The target is a FeoA family protein from Desulfovibrionaceae.

Target sequence: MSLHKTLSSVGSGQTAFVIAIDADNKAKIRLESMGIIPGIEVDVLNNASGPLIVSVGEGRIMVERRVAKRVLVA

Starting antibody Fv (heavy chain H: and light chain L:, each numbered sequentially): VH: QVQLVQSGAEVKKPGASVKVSCKAFGYTFTDYNIHWVRQAPGQGLEWVGWIKPSSGNTNYAQKFQGRVTMTRDTSISTAYMELSRLRSDDTAVYYCARGASRSPWLTIWGQGTMVTVSS VL: DIQMTQSPSSVSASVGDRVTIACRASESIYSILNWYQQRPGKAPQLLIYAADYLQSGVPSRFSGSGSGTDFTLTINSLQPEDFATYYCQQAYISTYTFGGGTKLEIK

Computed backbone of the complex, before any changes:
Amino acid sequence: MSLHKTLSSVGSGQTAFVIAIDADNKAKIRLESMGIIPGIEVDVLNNASGPLIVSVGEGRIMVERRVAKRVLVA
Amino acid sequence: QVQLVQSGAEVKKPGASVKVSCKAFGYTFTDYNIHWVRQAPGQGLEWVGWIKPSSGNTNYAQKFQGRVTMTRDTSISTAYMELSRLRSDDTAVYYCARGASRSPWLTIWGQGTMVTVSS
Amino acid sequence: DIQMTQSPSSVSASVGDRVTIACRASESIYSILNWYQQRPGKAPQLLIYAADYLQSGVPSRFSGSGSGTDFTLTINSLQPEDFATYYCQQAYISTYTFGGGTKLEIK
């Protein structure tokens, strides 16, 4: 059983470490194209009611909440 | 174009120290961690530690705590690894390698520096 | 530190064979496991990252699988250039340990 939180629950101004992607292969490839893969640190810049705004490396990207719920973090 | 170039081979006596350099080319040095990995002759790879060039923060394998120091000079895009109180079983090729700033995979490797410790 | 155990330590195989190499972590590393190939006298080269992502330029005959503590590298039709030593590497939470390696030799 996984007790890990997801990217969707990480507060604004906090950093998350991606530990797994709980999604099918198509979704994993899509997330990889955005720079989100196991072993990456992600800074959450904004997490309110809409999509998350995150920083991955030097890029800023928008992650839909339903997708962020499939990204397991520590 | 992206590459890491290391200093030349070293021969040392037990008890001495060695400092190996790793100069980065073709990318923004401060964006990526530099890892050090060694390989004794005929043996496997052994992770020594990493340095984050932007901050100077380091993380060392427990085996090397107290004997290794990793530094960098951002003005010349160069990382350094110093290993002290050398023993004969420190004889190895020492590699530097680049990981992404927030990811652990090592895509670019230096050519290696042979360090020989003999009495 | 997390210990990584590879098996077998060596394997003999022929061109065209299917080979699997196992890697086991002493505690869960989730999917944060990489595979490297090293030819004699050369620096290692990345093959697989994050358990099952194929590095750019690596032939599709290479694949990775596993999560948690047990991982496998598979080569589906050995080519002459695949005879090398293979290392797994965990990179969970800022520590990085390699497995002992698996030498793949021509039969």
């Amino acid at each position: 059983m996984s007790l890990h939180k997801t990217l969707s629950s990480v507060g604004s101004g906090q950093t998350a470490f991606v530990i797994a992607i709980d999604a099918d292969n198509k979704a994993k490839i899509r997330l990889e194209s955005m720079g989100i893969i196991p072993g990456i640190e992600v800074d959450v810049l904004n997490n309110a009611s809409g999509p998350l705004i995150v920083s991955v490396g030097e890029g800023r990207i928008m992650v839909e909440r339903r997708v962020a719920k499939r990204v397991l973090v520590a | 174009q992206v590459q890491l170039v290391q200093s030349g081979a070293e021969v040392k006596k037990p008890g001495a120290s060695v400092k190996v350099s790793c100069k980065a080319f073709g990318y923004t040095f401060t964006d990526y961690n530099i890892h050090w990995v060694r390989q004794a002759p005929g043996q496997g790879l052994e992770w020594v530690g990493w340095i984050k060039p932007s901050s100077g923060n380091t993380n060392y394998a427990q085996k090397f705590q107290g004997r290794v120091t990793m530094t960098r000079d951002t003005s010349i895009s160069t990382a350094y690894m110093e290993l002290s109180r050398l023993r004969s079983d420190d004889t190895a090729v020492y590699y530097c390698a680049r990981g992404a700033s927030r990811s652990p995979w090592l895509t670019i490797w230096g050519q290696g520096t042979m360090v020989t410790v003999s009495s | 530190d997390i210990q990584m155990t590879q098996s077998p330590s060596s394997v003999s195989a022929s061109v065209g064979d299917r080979v699997t190499i196992a890697c086991r972590a002493s505690e869960s590393i989730y999917s944060i496991l990489n595979w490297y190939q090293q030819r004699p006298g050369k620096a290692p080269q990345l093959l697989i990252y994050a358990a099952d992502y194929l590095q750019s330029g690596v032939p599709s005959r290479f694949s990775g699988s596993g999560s948690g503590t047990d991982f496998t590298l598979t080569i589906n039709s050995l080519q002459p250039e695949d005879f090398a030593t293979y290392y797994c590497q965990q990179a969970y939470i800022s520590t990085y340990t390699f497995g002992g390696g698996t030498k793949l030799e021509i039969k």

All structures and binding effects below come from computed models of the complex and their scoring, not from measurements.

## Design 1: L:Y30D and L:Y53L

L:Tyr30 hydrogen-bonded to target His4 and rested against His4 and Ile19, while L:Tyr53 lay across target Glu32, Ile37 and Pro38. Replacing both gave a poorer predicted binder than the starting design, which remained the running best. The variant could not be placed reliably. Losing aromatic surface is a plausible cause, but neither replacement was tested alone.

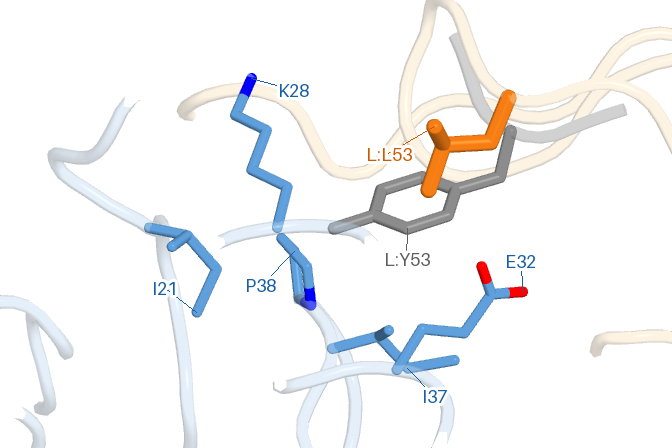
L:Y53L laid onto the earlier pose near target Glu32, Ile37 and Pro38, with the old side chain gray, the new one orange and target residues blue. Only one of the repeated predictions is pictured each time, with dashes for its possible hydrogen bonds; the text counts only contacts that most of the models share.

## Design 2: L:I32V

L:Ile32 sat against target Phe17, Ile19, Pro38 and Gly39. Predicted affinity increased with valine, making this the running best. L:Val32 reached the same residues with one carbon fewer, so it may have fitted this nonpolar patch with less crowding.

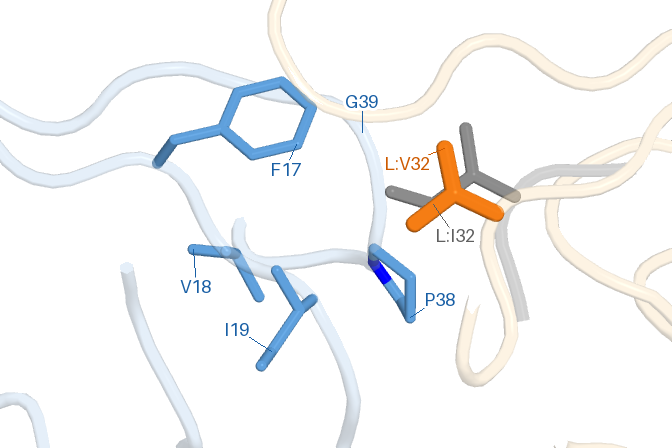
L:I32V beside target Phe17, Ile19, Pro38 and Gly39.

## Design 3: L:V32Y

Tyrosine replaced the new valine facing target Phe17, Ile19, Pro38 and Gly39. The result was a large predicted loss, and valine stayed. No dependable binding geometry emerged. Given that valine also outscored isoleucine, the site probably lacked room for a ring.

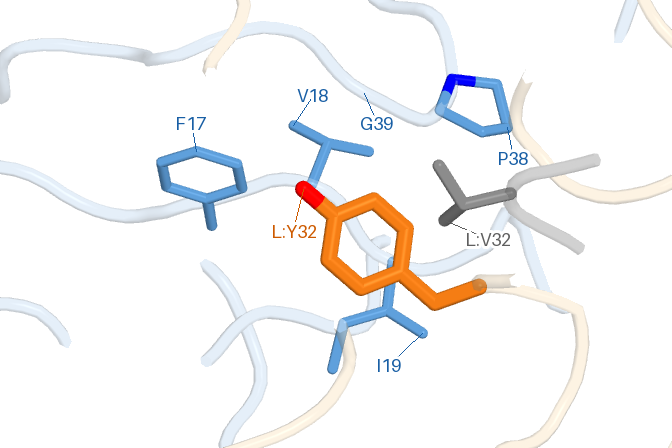
L:V32Y beside target Phe17, Ile19, Pro38 and Gly39.

## Design 4: H:W105L, L:S31L and L:A50I

H:Trp105 contacted target Ile37 and Ile40. L:Ser31 and L:Ala50 both touched target Pro38, and the serine shared a backbone hydrogen bond with target Ile19. This combination was far inferior by the score and was dropped. Its placement was uncertain. Enlarging two small residues around Pro38 may have caused crowding, although the loss of tryptophan could also have contributed.

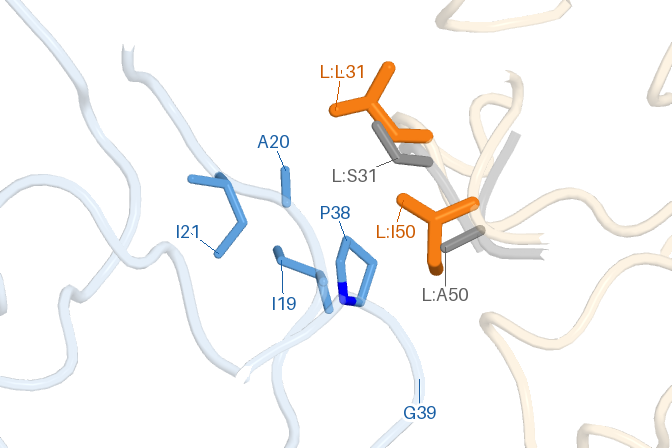
L:S31L and L:A50I laid onto the earlier pose near target Ile19, Ala20 and Pro38.

## Design 5: L:Y53H

L:Tyr53, in CDR-L2, spanned target Lys28, Glu32, Ile37 and Pro38. Histidine left predicted binding about the same and was not kept. L:His53 touched only Glu32, to which it formed a hydrogen bond. Losses elsewhere may have offset that bond: the hydrogen bonds from L:Ser31 to target Ile19 and from L:Tyr49 to target Glu32, and the salt bridge from L:Asp52 to target Lys28.

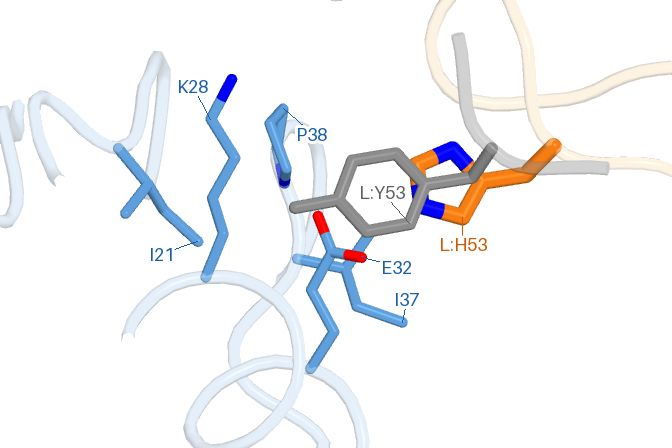
L:Y53H near target Lys28, Glu32, Ile37 and Pro38.

## Design 6: L:I93P

L:Ile93, in CDR-L3, leaned on target Phe17. With proline the score was essentially level, so the running best stood. L:Pro93 only grazed Phe17, suggesting that the original contact contributed little.

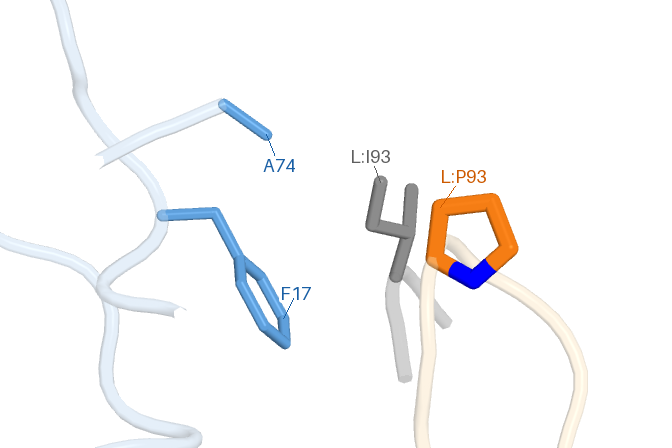
L:I93P near target Phe17 and Ala74.

## Design 7: H:W105M

H:Trp105, in CDR-H3, covered target Ile37 and Ile40. Methionine made little difference to predicted affinity, and tryptophan was retained. H:Met105 reached only Ile37. H:Ser103 gained a hydrogen bond to the backbone of target Gly39, while H:Pro104 lost contact with Gly39 and L:Ile93 with target Phe17. The new bond may have compensated for the reduced packing.

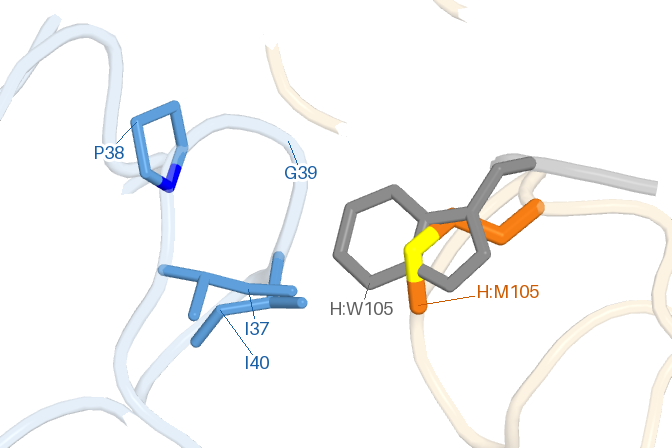
H:W105M near target Ile37, Gly39 and Ile40.

## Design 8: L:S31F

L:Ser31 lay against target Pro38, its backbone bonded to that of target Ile19. Phenylalanine was predicted to impair binding severely and was discarded. The model gave no trustworthy placement. A backbone hydrogen bond requires the chains to approach closely, which a bulky ring probably prevented.

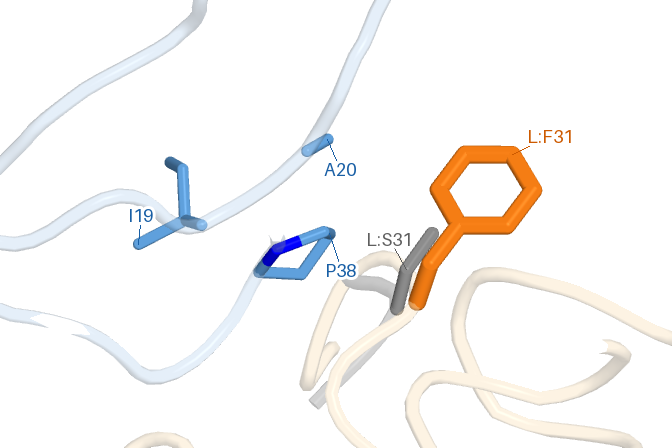
L:S31F laid onto the earlier pose near target Ile19, Ala20 and Pro38.

## Design 9: H:R102W, L:V32F and L:Y53L

In the running best, H:Arg102 only brushed target Gly57. L:Val32 occupied the patch around target Phe17 and Ile19, and L:Tyr53 touched target Lys28, Glu32, Ile37 and Pro38. The variant was a far poorer predicted binder and was set aside. Its contacts could not be assigned with confidence. L:Phe32 may have been too large, as tyrosine seemed to be, but its effect cannot be separated from the others.

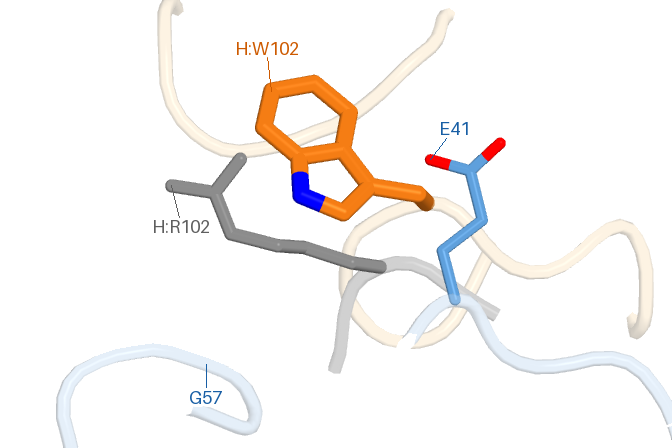
H:R102W laid onto the earlier pose near target Glu41 and Gly57.

## Design 10: L:Y53R and L:Y92T

L:Tyr53 still met target Lys28, Glu32, Ile37 and Pro38, and L:Tyr92 rested on target Phe17 and Ile19. Predicted affinity decreased, so both tyrosines stayed. The modelled arrangement was unreliable. Arginine could in principle pair with Glu32, but it would also bring positive charge near Lys28, and threonine offers less packing surface than tyrosine. Either change could have been costly.

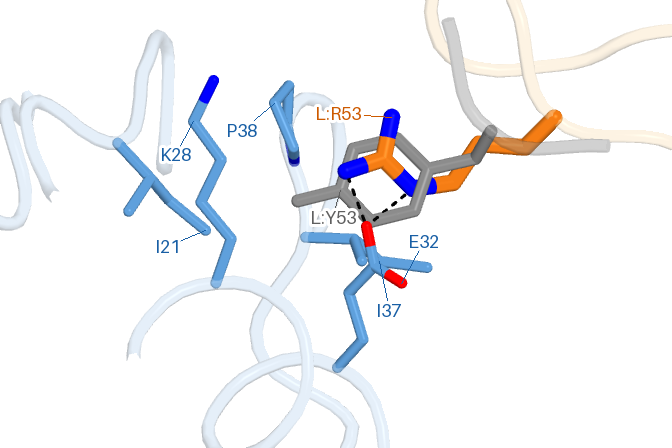
L:Y53R near target Lys28, Glu32, Ile37 and Pro38.

## Design 11: H:I34M and H:P104T

H:Ile34, in CDR-H1, had no consistent target contact, whereas H:Pro104 touched target Gly39. Together the replacements produced a predicted gain and became the running best.

H:Thr104 packed against target Phe17 and Gly39 and hydrogen-bonded to the Gly39 backbone through both its backbone and its side chain. H:Arg102 gained a salt bridge with target Glu41, while L:Val32 lost contact with target Pro38 and L:Ile93 with Phe17. Threonine supplies a backbone NH and a hydroxyl, both absent from proline, which could explain the gain. H:Met34 made no steady contact, but an indirect contribution remains possible.

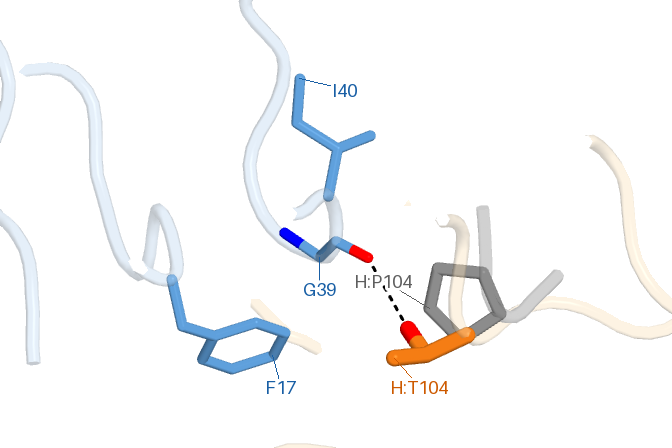
H:P104T near target Phe17, Gly39 and Ile40.

## Design 12: L:S31N

L:Ser31 had kept its backbone bond to target Ile19 and its contact with target Pro38. Predicted affinity fell sharply with asparagine, and serine remained. No convincing pose was found. Since both a polar amide and an aromatic ring fared badly here, size or backbone geometry probably mattered more than polarity.

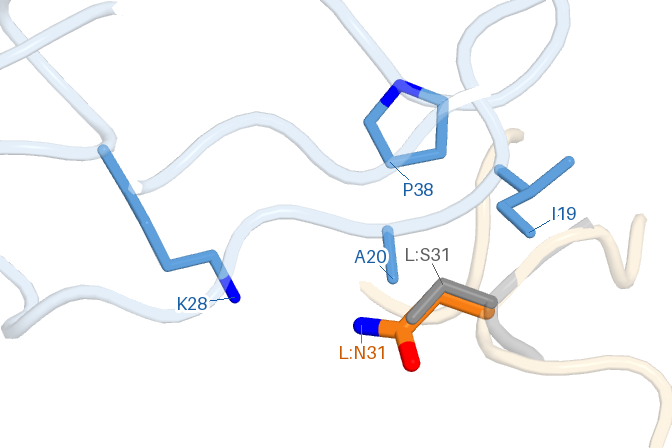
L:S31N laid onto the earlier pose near target Ile19, Lys28 and Pro38.

## Design 13: H:A100G, H:T107D and L:Y53H

H:Ala100 and H:Thr107, both in CDR-H3, lacked steady target contacts, while L:Tyr53 touched target Lys28, Glu32, Ile37 and Pro38. This design was superior by the score, and all three replacements were carried forward.

L:His53 again touched and hydrogen-bonded to Glu32, and L:Val32 lost contact with target Phe17. Neither new heavy-chain residue engaged the target consistently. Histidine alone had been neutral earlier, but this time the bonds lost in design 5 were not among the costs. The gain may reflect a change in CDR-H3 conformation or a background that suited histidine better.

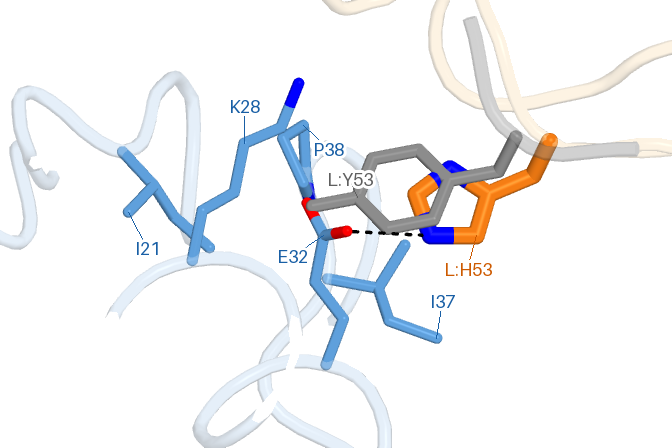
L:Y53H beside target Lys28, Glu32, Ile37 and Pro38.

## Design 14: H:R102P and L:Y49K

H:Arg102 formed salt bridges with target Glu41 and Asp43, besides packing against Glu41 and bonding to its backbone. The framework residue L:Tyr49 touched target Ile37. A large predicted loss followed, and neither replacement was kept.

H:Pro102 preserved the backbone bond and contacted target Ile40 and Glu41, but could form no salt bridges. L:Lys49 still touched Ile37, now joined by L:Ala50, and L:Val32 regained target Phe17. The added packing apparently could not offset the missing charge pairs, a lysine beside a nonpolar residue, or both.

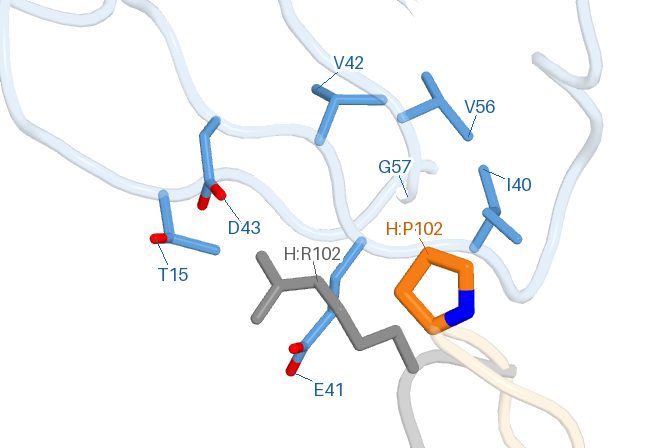
H:R102P near target Ile40, Glu41 and Asp43.

## Design 15: H:W105M

H:Trp105 now lay over target Ile37, Gly39 and Ile40. Methionine made this a far poorer predicted binder, so tryptophan stayed. H:Met105 had no stable contact, and H:Thr104 lost its packing and side-chain hydrogen bond with Gly39, although H:Ser103 picked up Ile40. The same replacement had been neutral in design 7, which suggests that the altered loop had come to rely on tryptophan to hold H:Thr104 in place.

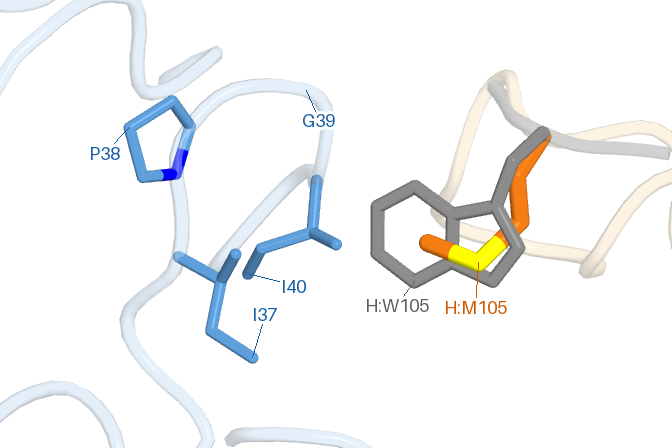
H:W105M beside target Ile37, Gly39 and Ile40.

## Design 16: L:I93S

L:Ile93 no longer touched the target consistently. Serine was predicted to improve binding and joined the running best. L:Ser93 made no steady contact either, so the contacts do not explain the gain.

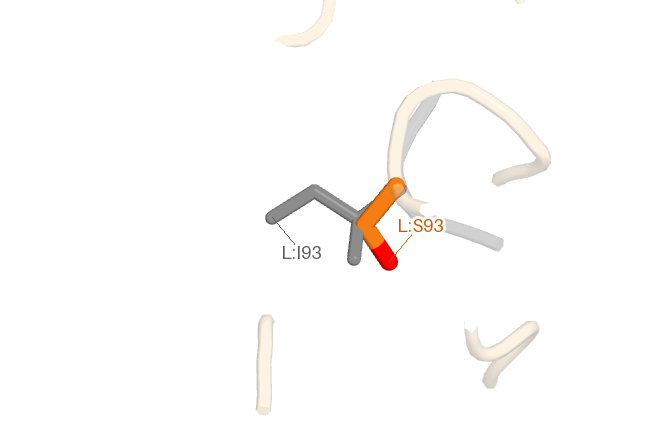
L:I93S, with no target residue close enough to be drawn.

## The overall best

Design 16 was the overall best, far superior to the start by the score and with a confidently predicted interface. It carried H:I34M, H:A100G, H:P104T, H:T107D, L:I32V, L:Y53H and L:I93S.

Final sequence: VH: QVQLVQSGAEVKKPGASVKVSCKAFGYTFTDYNMHWVRQAPGQGLEWVGWIKPSSGNTNYAQKFQGRVTMTRDTSISTAYMELSRLRSDDTAVYYCARGGSRSTWLDIWGQGTMVTVSS VL: DIQMTQSPSSVSASVGDRVTIACRASESIYSVLNWYQQRPGKAPQLLIYAADHLQSGVPSRFSGSGSGTDFTLTINSLQPEDFATYYCQQAYSSTYTFGGGTKLEIK

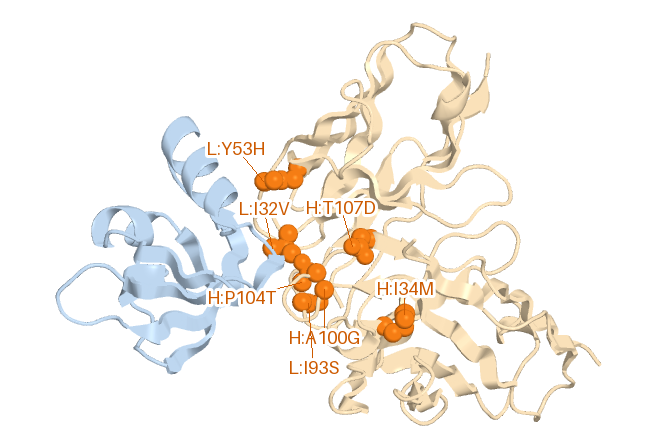
The whole final complex, with the target pale blue, the binder pale orange and side chains that differ from the start as orange spheres.

In CDR-H3, the predictions favored a positive H:Arg102 facing target Glu41 and Asp43, a hydrogen-bonding H:Thr104 on the backbone of target Gly39, and a large aromatic H:Trp105 over target Ile37 and Ile40.

In the light chain, they favored small residues around target Ile19, Pro38 and Gly39: L:Ser31, L:Val32 and, less certainly, L:Ala50. Around these, L:Tyr30 and L:Tyr92 hydrogen-bonded to target His4 and rested on Ile19, and L:Tyr49 covered Ile37. At the target helix, L:Asp52 paired with Lys28 and L:His53 bonded to Glu32, though tyrosine scored about as well as histidine in the direct comparison.

The clearest things to avoid were larger side chains at L:31 or L:32 and giving up H:Trp105 in the final form of its loop. Removing the charge at H:102 or swapping interface tyrosines for nonaromatic residues was also disfavored, but only tested alongside other replacements.